# Interface mutations in a minibinder against a Pleosporales cyclase

The binder covered a surface of a Pleosporales cyclase built mostly from loops, where aromatic and other nonpolar side chains lay among exposed backbone groups and a few charged residues. All structures and binding outcomes described here were computed, and none was tested by experiment.

Target sequence: MRLNPNNDASTFPKRGELPHVAGTPEGAAWFWGGSDELGRLNLLTPSRVLAATSTAKSGHTISLSLPLNLPSPPLFSRKPLSHSIRPLGPGAFDDELALNTQSSSQWDGFRHFADPRTGYFYNGVLSEEILDEEGDVDVDSSADSSPSSGEDGAQNGAAGAKRARGKETRKLGIDAWAKRGIVARGVLLDVWSWAQRTPGMRYDAFTAHPISAADLRACALAQGTQLQTGDILLVRTGWLATYLSLPAADKSHRAALPLMQHHYAGLSSSPGTKDFLHDGYFAVAAADNAHFEVWPPQSFEESLHACMLPLWGMPIGELWDLEGLARQCECEGRWEFLLVSAPGDVPGGVGSAPNAVAIF

Starting sequence of the 85-residue binder: GEEEFEKAFKRVLKYFEEPLKPFPAAGYDPKQILQEFKDFSRYFLKQQKKADKKKDKDKDKDLDGDEIEAILRRAVQQFQLFKLS

In silico complex, binder last:
Amino acid sequence: MRLNPNNDASTFPKRGELPHVAGTPEGAAWFWGGSDELGRLNLLTPSRVLAATSTAKSGHTISLSLPLNLPSPPLFSRKPLSHSIRPLGPGAFDDELALNTQSSSQWDGFRHFADPRTGYFYNGVLSEEILDEEGDVDVDSSADSSPSSGEDGAQNGAAGAKRARGKETRKLGIDAWAKRGIVARGVLLDVWSWAQRTPGMRYDAFTAHPISAADLRACALAQGTQLQTGDILLVRTGWLATYLSLPAADKSHRAALPLMQHHYAGLSSSPGTKDFLHDGYFAVAAADNAHFEVWPPQSFEESLHACMLPLWGMPIGELWDLEGLARQCECEGRWEFLLVSAPGDVPGGVGSAPNAVAIF
Amino acid sequence: GEEEFEKAFKRVLKYFEEPLKPFPAAGYDPKQILQEFKDFSRYFLKQQKKADKKKDKDKDKDLDGDEIEAILRRAVQQFQLFKLS
Repeated sequence: MRLNPNNDASTFPKRGELPHVAGTPEGAAWFWGGSDELGRLNLLTPSRVLAATSTAKSGHTISLSLPLNLPSPPLFSRKPLSHSIRPLGPGAFDDELALNTQSSSQWDGFRHFADPRTGYFYNGVLSEEILDEEGDVDVDSSADSSPSSGEDGAQNGAAGAKRARGKETRKLGIDAWAKRGIVARGVLLDVWSWAQRTPGMRYDAFTAHPISAADLRACALAQGTQLQTGDILLVRTGWLATYLSLPAADKSHRAALPLMQHHYAGLSSSPGTKDFLHDGYFAVAAADNAHFEVWPPQSFEESLHACMLPLWGMPIGELWDLEGLARQCECEGRWEFLLVSAPGDVPGGVGSAPNAVAIF
Repeated sequence: GEEEFEKAFKRVLKYFEEPLKPFPAAGYDPKQILQEFKDFSRYFLKQQKKADKKKDKDKDKDLDGDEIEAILRRAVQQFQLFKLS
């Protein structure tokens, strides 16, 4: 099935109506062609992008990126930012950076996570095609050789042809997103503020508190926010607000916790939340927490990561700085804005800083 | 039980020749990572047992070592993604 990206979500298959396609994983929503590398970013058509520009009214701009060195120390034993400033001589400097693209504000590209049940990445790509190692090329060559003398046959055996490295093949590389540029209507669901203001709904962001589809809808209703096909959906969970409030020693202690001792609020992976995210046909979803979804998830193999990237081709953003955005939304009394993201053009890359800016 | 888990866990480590080996250069403490993987594996197995019961209410039997090992092989992928990426 191929969808017209200019159509509305009401014309697209719901998650419970996804067609079974032979040779594809159950629940796959690969709707943009066999060579597609953009997934739901295909919804960001020129007409939809042009319509999104009309949300910019006041001209205020808000960066949605953390400093590259935050969180500090990095969570989950990830590599810290390496930054050196070198003098070149009197009055001149250069600098160099080394980083893990998952340590701070990030886009999760389609090379990041496969369907755990099948090993397929988005659109049927296999890990052999991503691996940054040489491998044998499966060459289906039937080169017609004239009947040759018997003594030469063994010497014409195929040279040890190697499969190109994943950086060189670029299949599903984040550079496809960078070349496209990401421009859309952004929408903030400020679940953190909504919960704080709603009796009985308060939660601690440093607990495994699941945010349900009902919570997301109630938050949208309270804000007067209507979600649209092709939106970039941002969810403020309160994780970053809580993290920034910690003394340095507490940040260090938290960074040192073993993986399964972390507990963080985030989106539920329940069927209702999956239906909400899938059927809304948002181009992207991003949040201010470390994993987007509640940590730990109730099921790792049925997690939002396990469906959004490999099955739906739906990009995920994590550790986005939504604090200034939340204040600006309150100040202007609206939670929609123009969003621009310019991922790094790293050929064959897995992830990138989003370099995202909201424009009111 | 617990005895079958311990046997299957040892087989996963030996069978895959140190599934944690790719990351010693990243500054990980091998003893701590091994313990974290073990804790993760127990949590993952518990999730799978819960899901199996939901599909078949007569599946209240303990898993054998081969069934546990198959589940733990899948846990390696998830741990690598969420801890070692």

In the starting design, which served as the first lead, helix 2 laid F40, Y43 and F44 against target F300, flanked by hydrogen bonds from binder E36 and Q47 to the target backbone. Helix 3 paired R74 with target E301 and set L81 and F82 against aromatic and histidine side chains.

(1) R74Y was predicted to leave the current lead the better binder. Binder R74 had formed a salt bridge with target E301, and the variant could not be placed reliably on the target. A neutral tyrosine cannot pair charges with glutamate, which probably accounted for the loss.

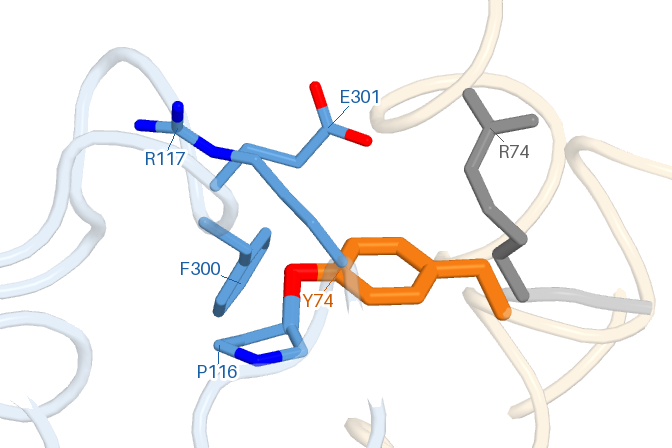
R74Y beside target P116, R117, F300 and E301, with the old side chain in gray, the new one in orange and target residues in blue. These views use one predicted model apiece and draw its polar contacts as dashes; the description keeps to bonds found in a majority of the models.

(2) Q32L+E36Y carried a predicted loss of affinity. In helix 2, Q32 had made no lasting contact, whereas E36 had rested on target P258 and hydrogen-bonded to the backbone of L259. No dependable binding mode emerged, and loss of that bond was a plausible cause, although neither mutation was isolated.

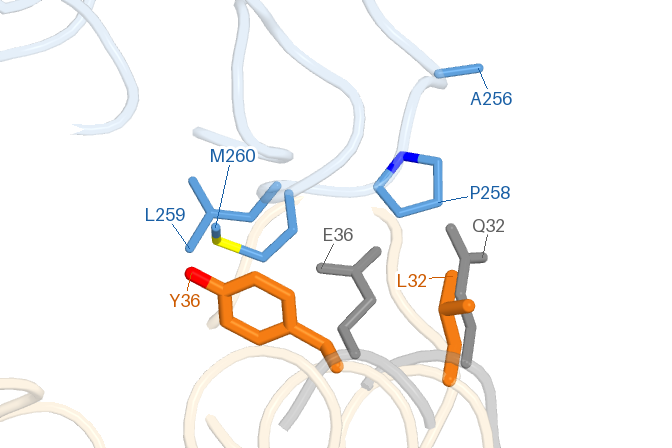
Q32L+E36Y laid onto the earlier design's pose, near target A256, P258, L259 and M260.

(3) With E36P+L81F installed, the design was modelled as an inferior binder. Binder L81, in helix 3, had lain against target H112 and F113, but the variant's position was too uncertain to assign new contacts. Proline cannot supply the side-chain hydrogen bond of binder E36 and tends to disrupt helices, while phenylalanine may have crowded its site.

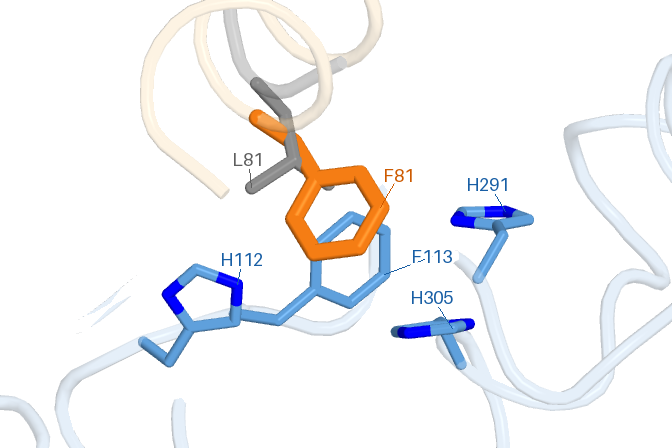
L81F among target H112, F113, H291 and H305.

(4) In the case of F82V, predicted binding suffered. Binder F82, near the end of helix 3, had nestled among target H291, W295, F300 and H305. The variant found no convincing placement, suggesting that valine was too short to fill this ring-lined pocket.

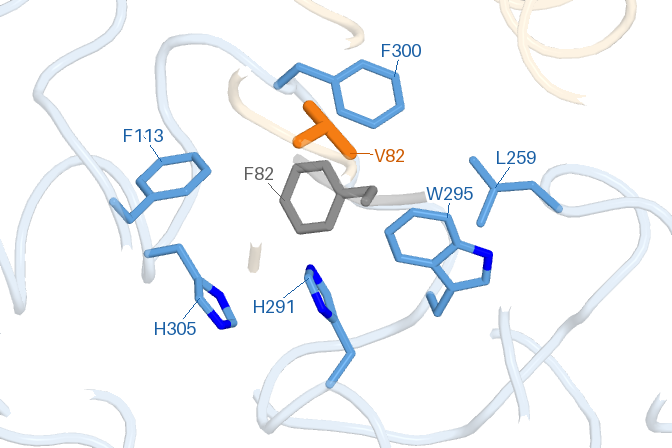
F82V with target F113, L259, H291, W295, F300 and H305.

(5) Y43V gave a variant predicted to outperform the current lead. The tyrosine in helix 2 had contacted target M260, P296 and F300, and valine retained only M260, but binder Q78 and L81 gained contact with target P116. The smaller side chain may have let the helices settle more favorably. Y43V was carried forward.

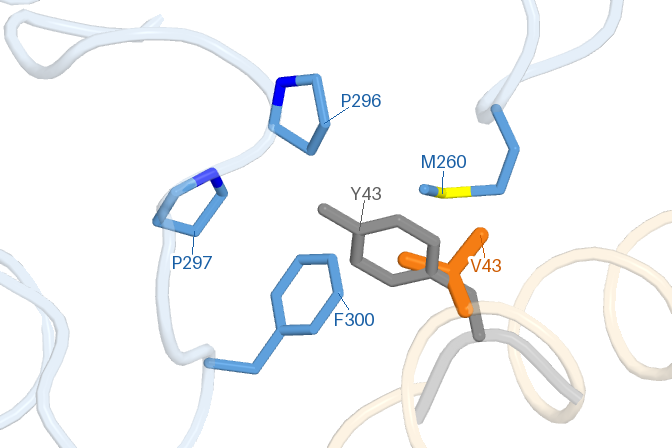
Y43V beside target M260, P296, P297 and F300.

(6) E36Q came with an expected drop in affinity and was set aside. Like glutamate, glutamine leaned on target P258 and hydrogen-bonded to the L259 backbone, so the contacts did not explain the result. Possibly the charged carboxylate accepted a stronger hydrogen bond than the neutral amide.

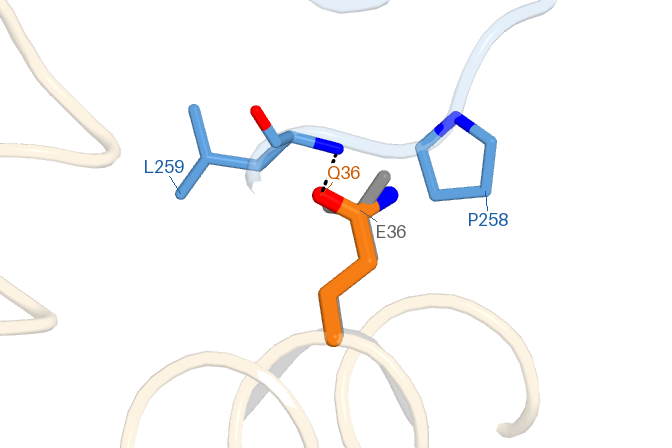
E36Q next to target P258 and L259.

(7) With F82L in place, the computed binding was weaker, and the current lead stood. Binder F82 had engaged target F113, W295 and F300, whereas leucine reached only F300. Hydrophobicity alone seemed insufficient where a broad, flat ring could span the pocket.

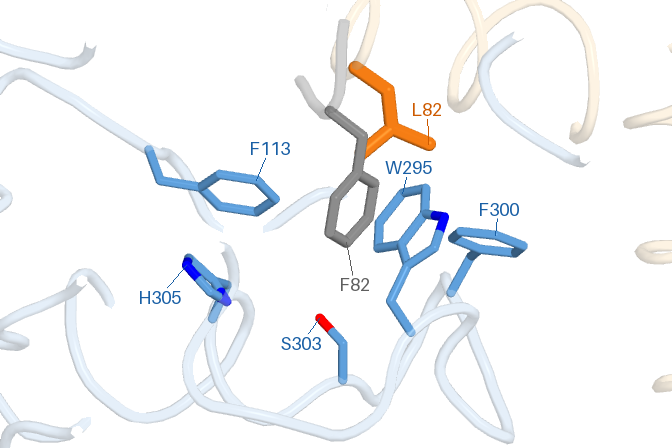
F82L with target F113, W295, F300, S303 and H305.

(8) For P22Y+Q77R+L84G, predicted binding improved. In helix 3, Q77 had only grazed target P116, whereas arginine lay against it and hydrogen-bonded to its backbone. Binder position 22, in helix 1, had no steady contact before or after, while G84 brushed target R78 and H112 where leucine had made no lasting contact. Binder F82 also gained target S303. The longer reach of arginine offered the simplest explanation, but its share was not isolated. All three mutations entered the current lead.

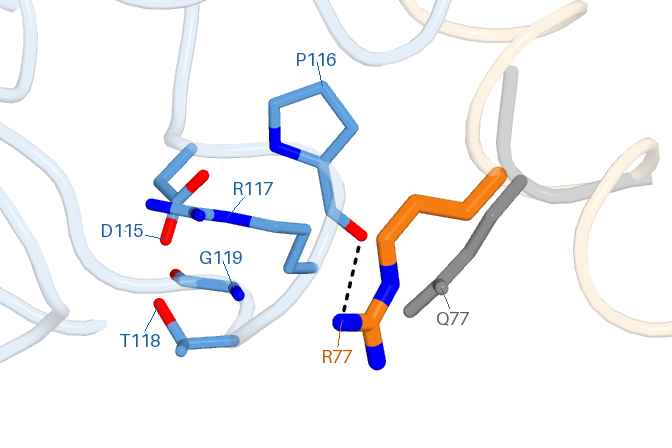
Q77R along target D115, P116, R117, T118 and G119.

(9) Y28R+F82I brought a large predicted loss of affinity and was not retained. Binder position 28, in a loop, contacted target S77 with either side chain. Isoleucine at 82 kept target W295 and F300 and added L259, but gave up F113, H291 and S303. Binder Q32 also lost a hydrogen bond to target S77, and binder S85 lost contact with target F113. Poor filling of the pocket was a likely contributor, although Y28R may have added to the cost.

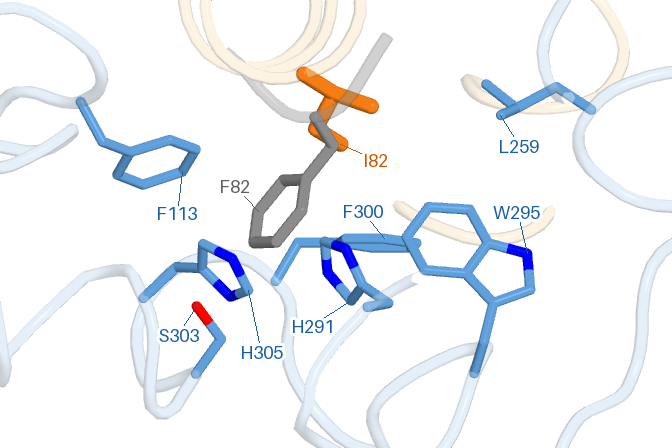
F82I among target F113, L259, H291, W295, F300, S303 and H305.

(10) Carrying Q48Y+F82S, the design was modelled as far inferior to the current lead. Binder Q48, in helix 2, had merely skimmed target E301, while F82 had occupied the aromatic pocket. No trustworthy complex was obtained. A small, polar serine presumably left the pocket unfilled, in keeping with the other substitutions there, though the effect of Q48Y remained unknown.

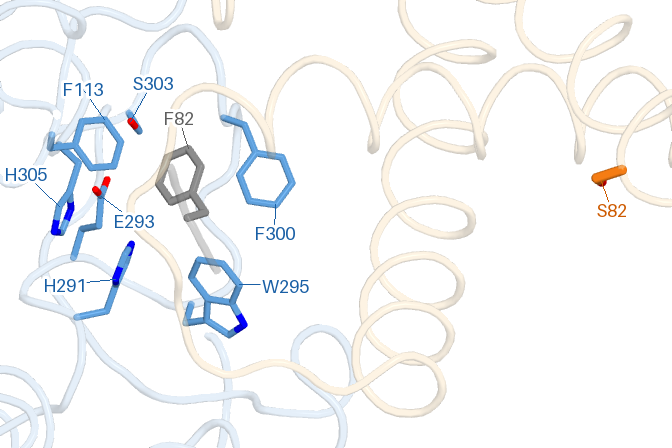
F82S laid onto the earlier design's pose, with target residues including F113, H291, W295 and F300.

(11) P24A+Q78S was predicted to surpass the current lead, and both mutations were kept. Binder position 24, in helix 1, made no steady contact in either form. In helix 3, Q78 had pressed against target P116, F300 and E301, which serine touched only lightly. No new contact explained the gain. Serine may have relieved crowding, or alanine may have steadied helix 1.

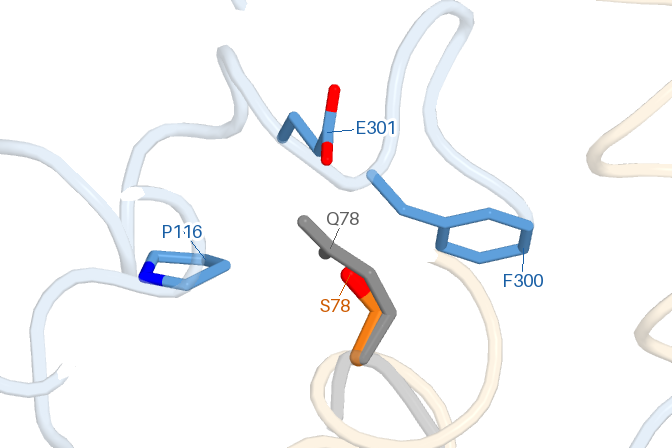
Q78S near target P116, F300 and E301.

(12) Under F44M+R74K+L81A, computed binding declined, leaving the current lead unchanged. Methionine at binder position 44 preserved contact with target F300 and E301. Lysine at 74, although still positive, lost the salt bridge and scarcely reached target E301, and alanine at 81 kept target F113 but relinquished A114 and P116. Shorter reach at either helix 3 position could have been responsible.

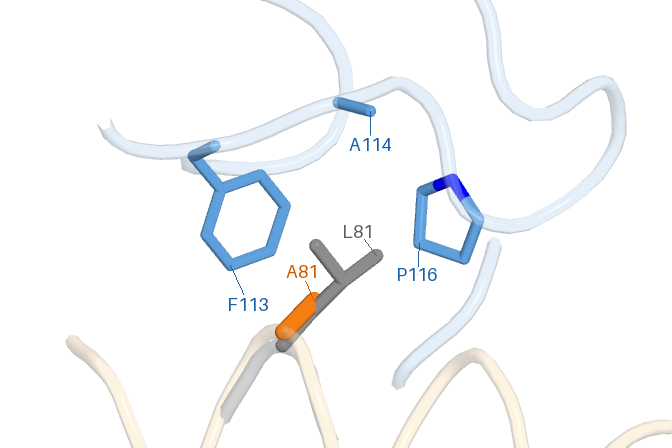
L81A beside target F113, A114 and P116.

(13) Q32D+E36V+S85L showed a steep fall in expected affinity and was discarded. Binder Q32 had only brushed target S77, but E36 had held the backbone of target L259. The binder's terminal S85 had rested on target H112 and F113 and hydrogen-bonded to H291 and, through its own backbone, to R78. The variant could not be positioned with confidence, perhaps because nonpolar side chains had replaced hydrogen-bonding ones at both 36 and 85.

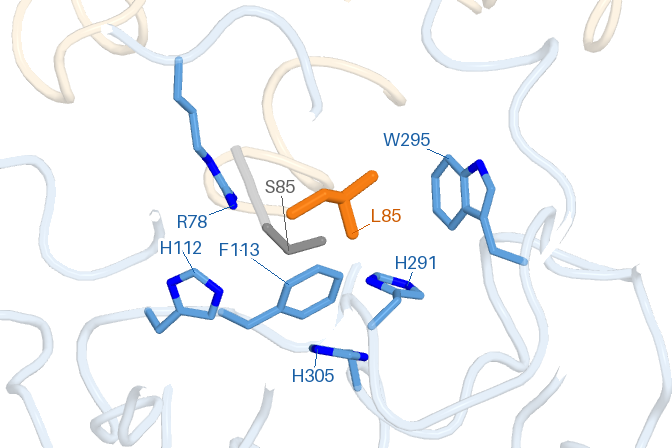
S85L with target R78, H112, F113, H291, W295 and H305.

(14) With V43N+Q47V, the design was predicted to bind less well than the current lead. Asparagine at binder position 43 kept target M260 but lost F300, which V43 had by then come to contact. In the same helix, Q47 had hydrogen-bonded to the backbone of target P297, Q298 and F300, whereas valine offered only nonpolar contact with F300. Binder K55 gained a salt bridge to target E302, and binder S85 lost its bond to target H291. Removing the glutamine amide was the likeliest cost, though it was not tested alone.

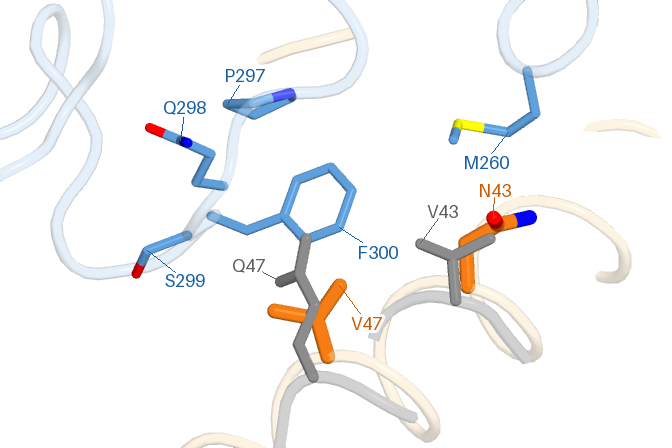
V43N+Q47V beside target M260, P297, Q298, S299 and F300.

The best design overall was variant 11, which carried P22Y+P24A+Y43V+Q77R+Q78S+L84G. Its interface was modelled with confidence, and its predicted binding was far better than that of the start.

Final sequence: GEEEFEKAFKRVLKYFEEPLKYFAAAGYDPKQILQEFKDFSRVFLKQQKKADKKKDKDKDKDLDGDEIEAILRRAVRSFQLFKGS

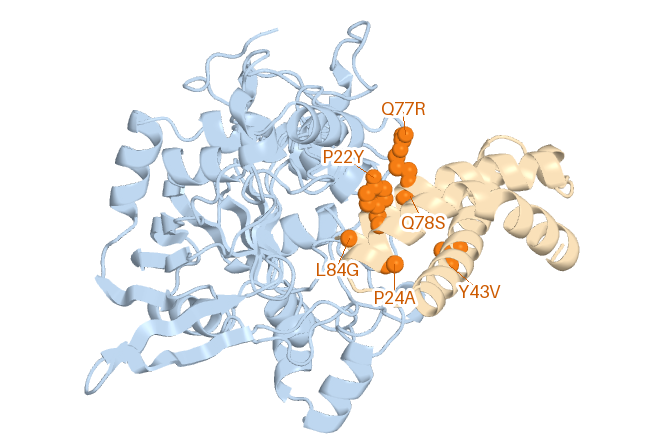
The whole final complex, with the target in pale blue, the binder in pale orange and side chains that differ from the start as orange spheres.

The predictions most clearly favored phenylalanine at binder position 82, in the pocket formed by target F113, H291, W295 and F300. Nonpolar binder residues F40, F44, F79 and L81 covered the neighboring surface. The favored polar contacts ran from binder E36 to the target L259 backbone, from binder Q47 to the backbone around target Q298, and from binder R74 to target E301, with binder R77 reaching target P116 and binder S85 bonding to target H291. Compact valine was preferred to tyrosine at binder position 43, while small residues at 78 and 84, like arginine at 77, were supported only in combination. The models argued against aliphatic or small polar residues at 82, against replacing E36 even with glutamine, and against losing the R74 salt bridge. Less certainly, they disfavored shortening L81 or making Q47 or S85 nonpolar.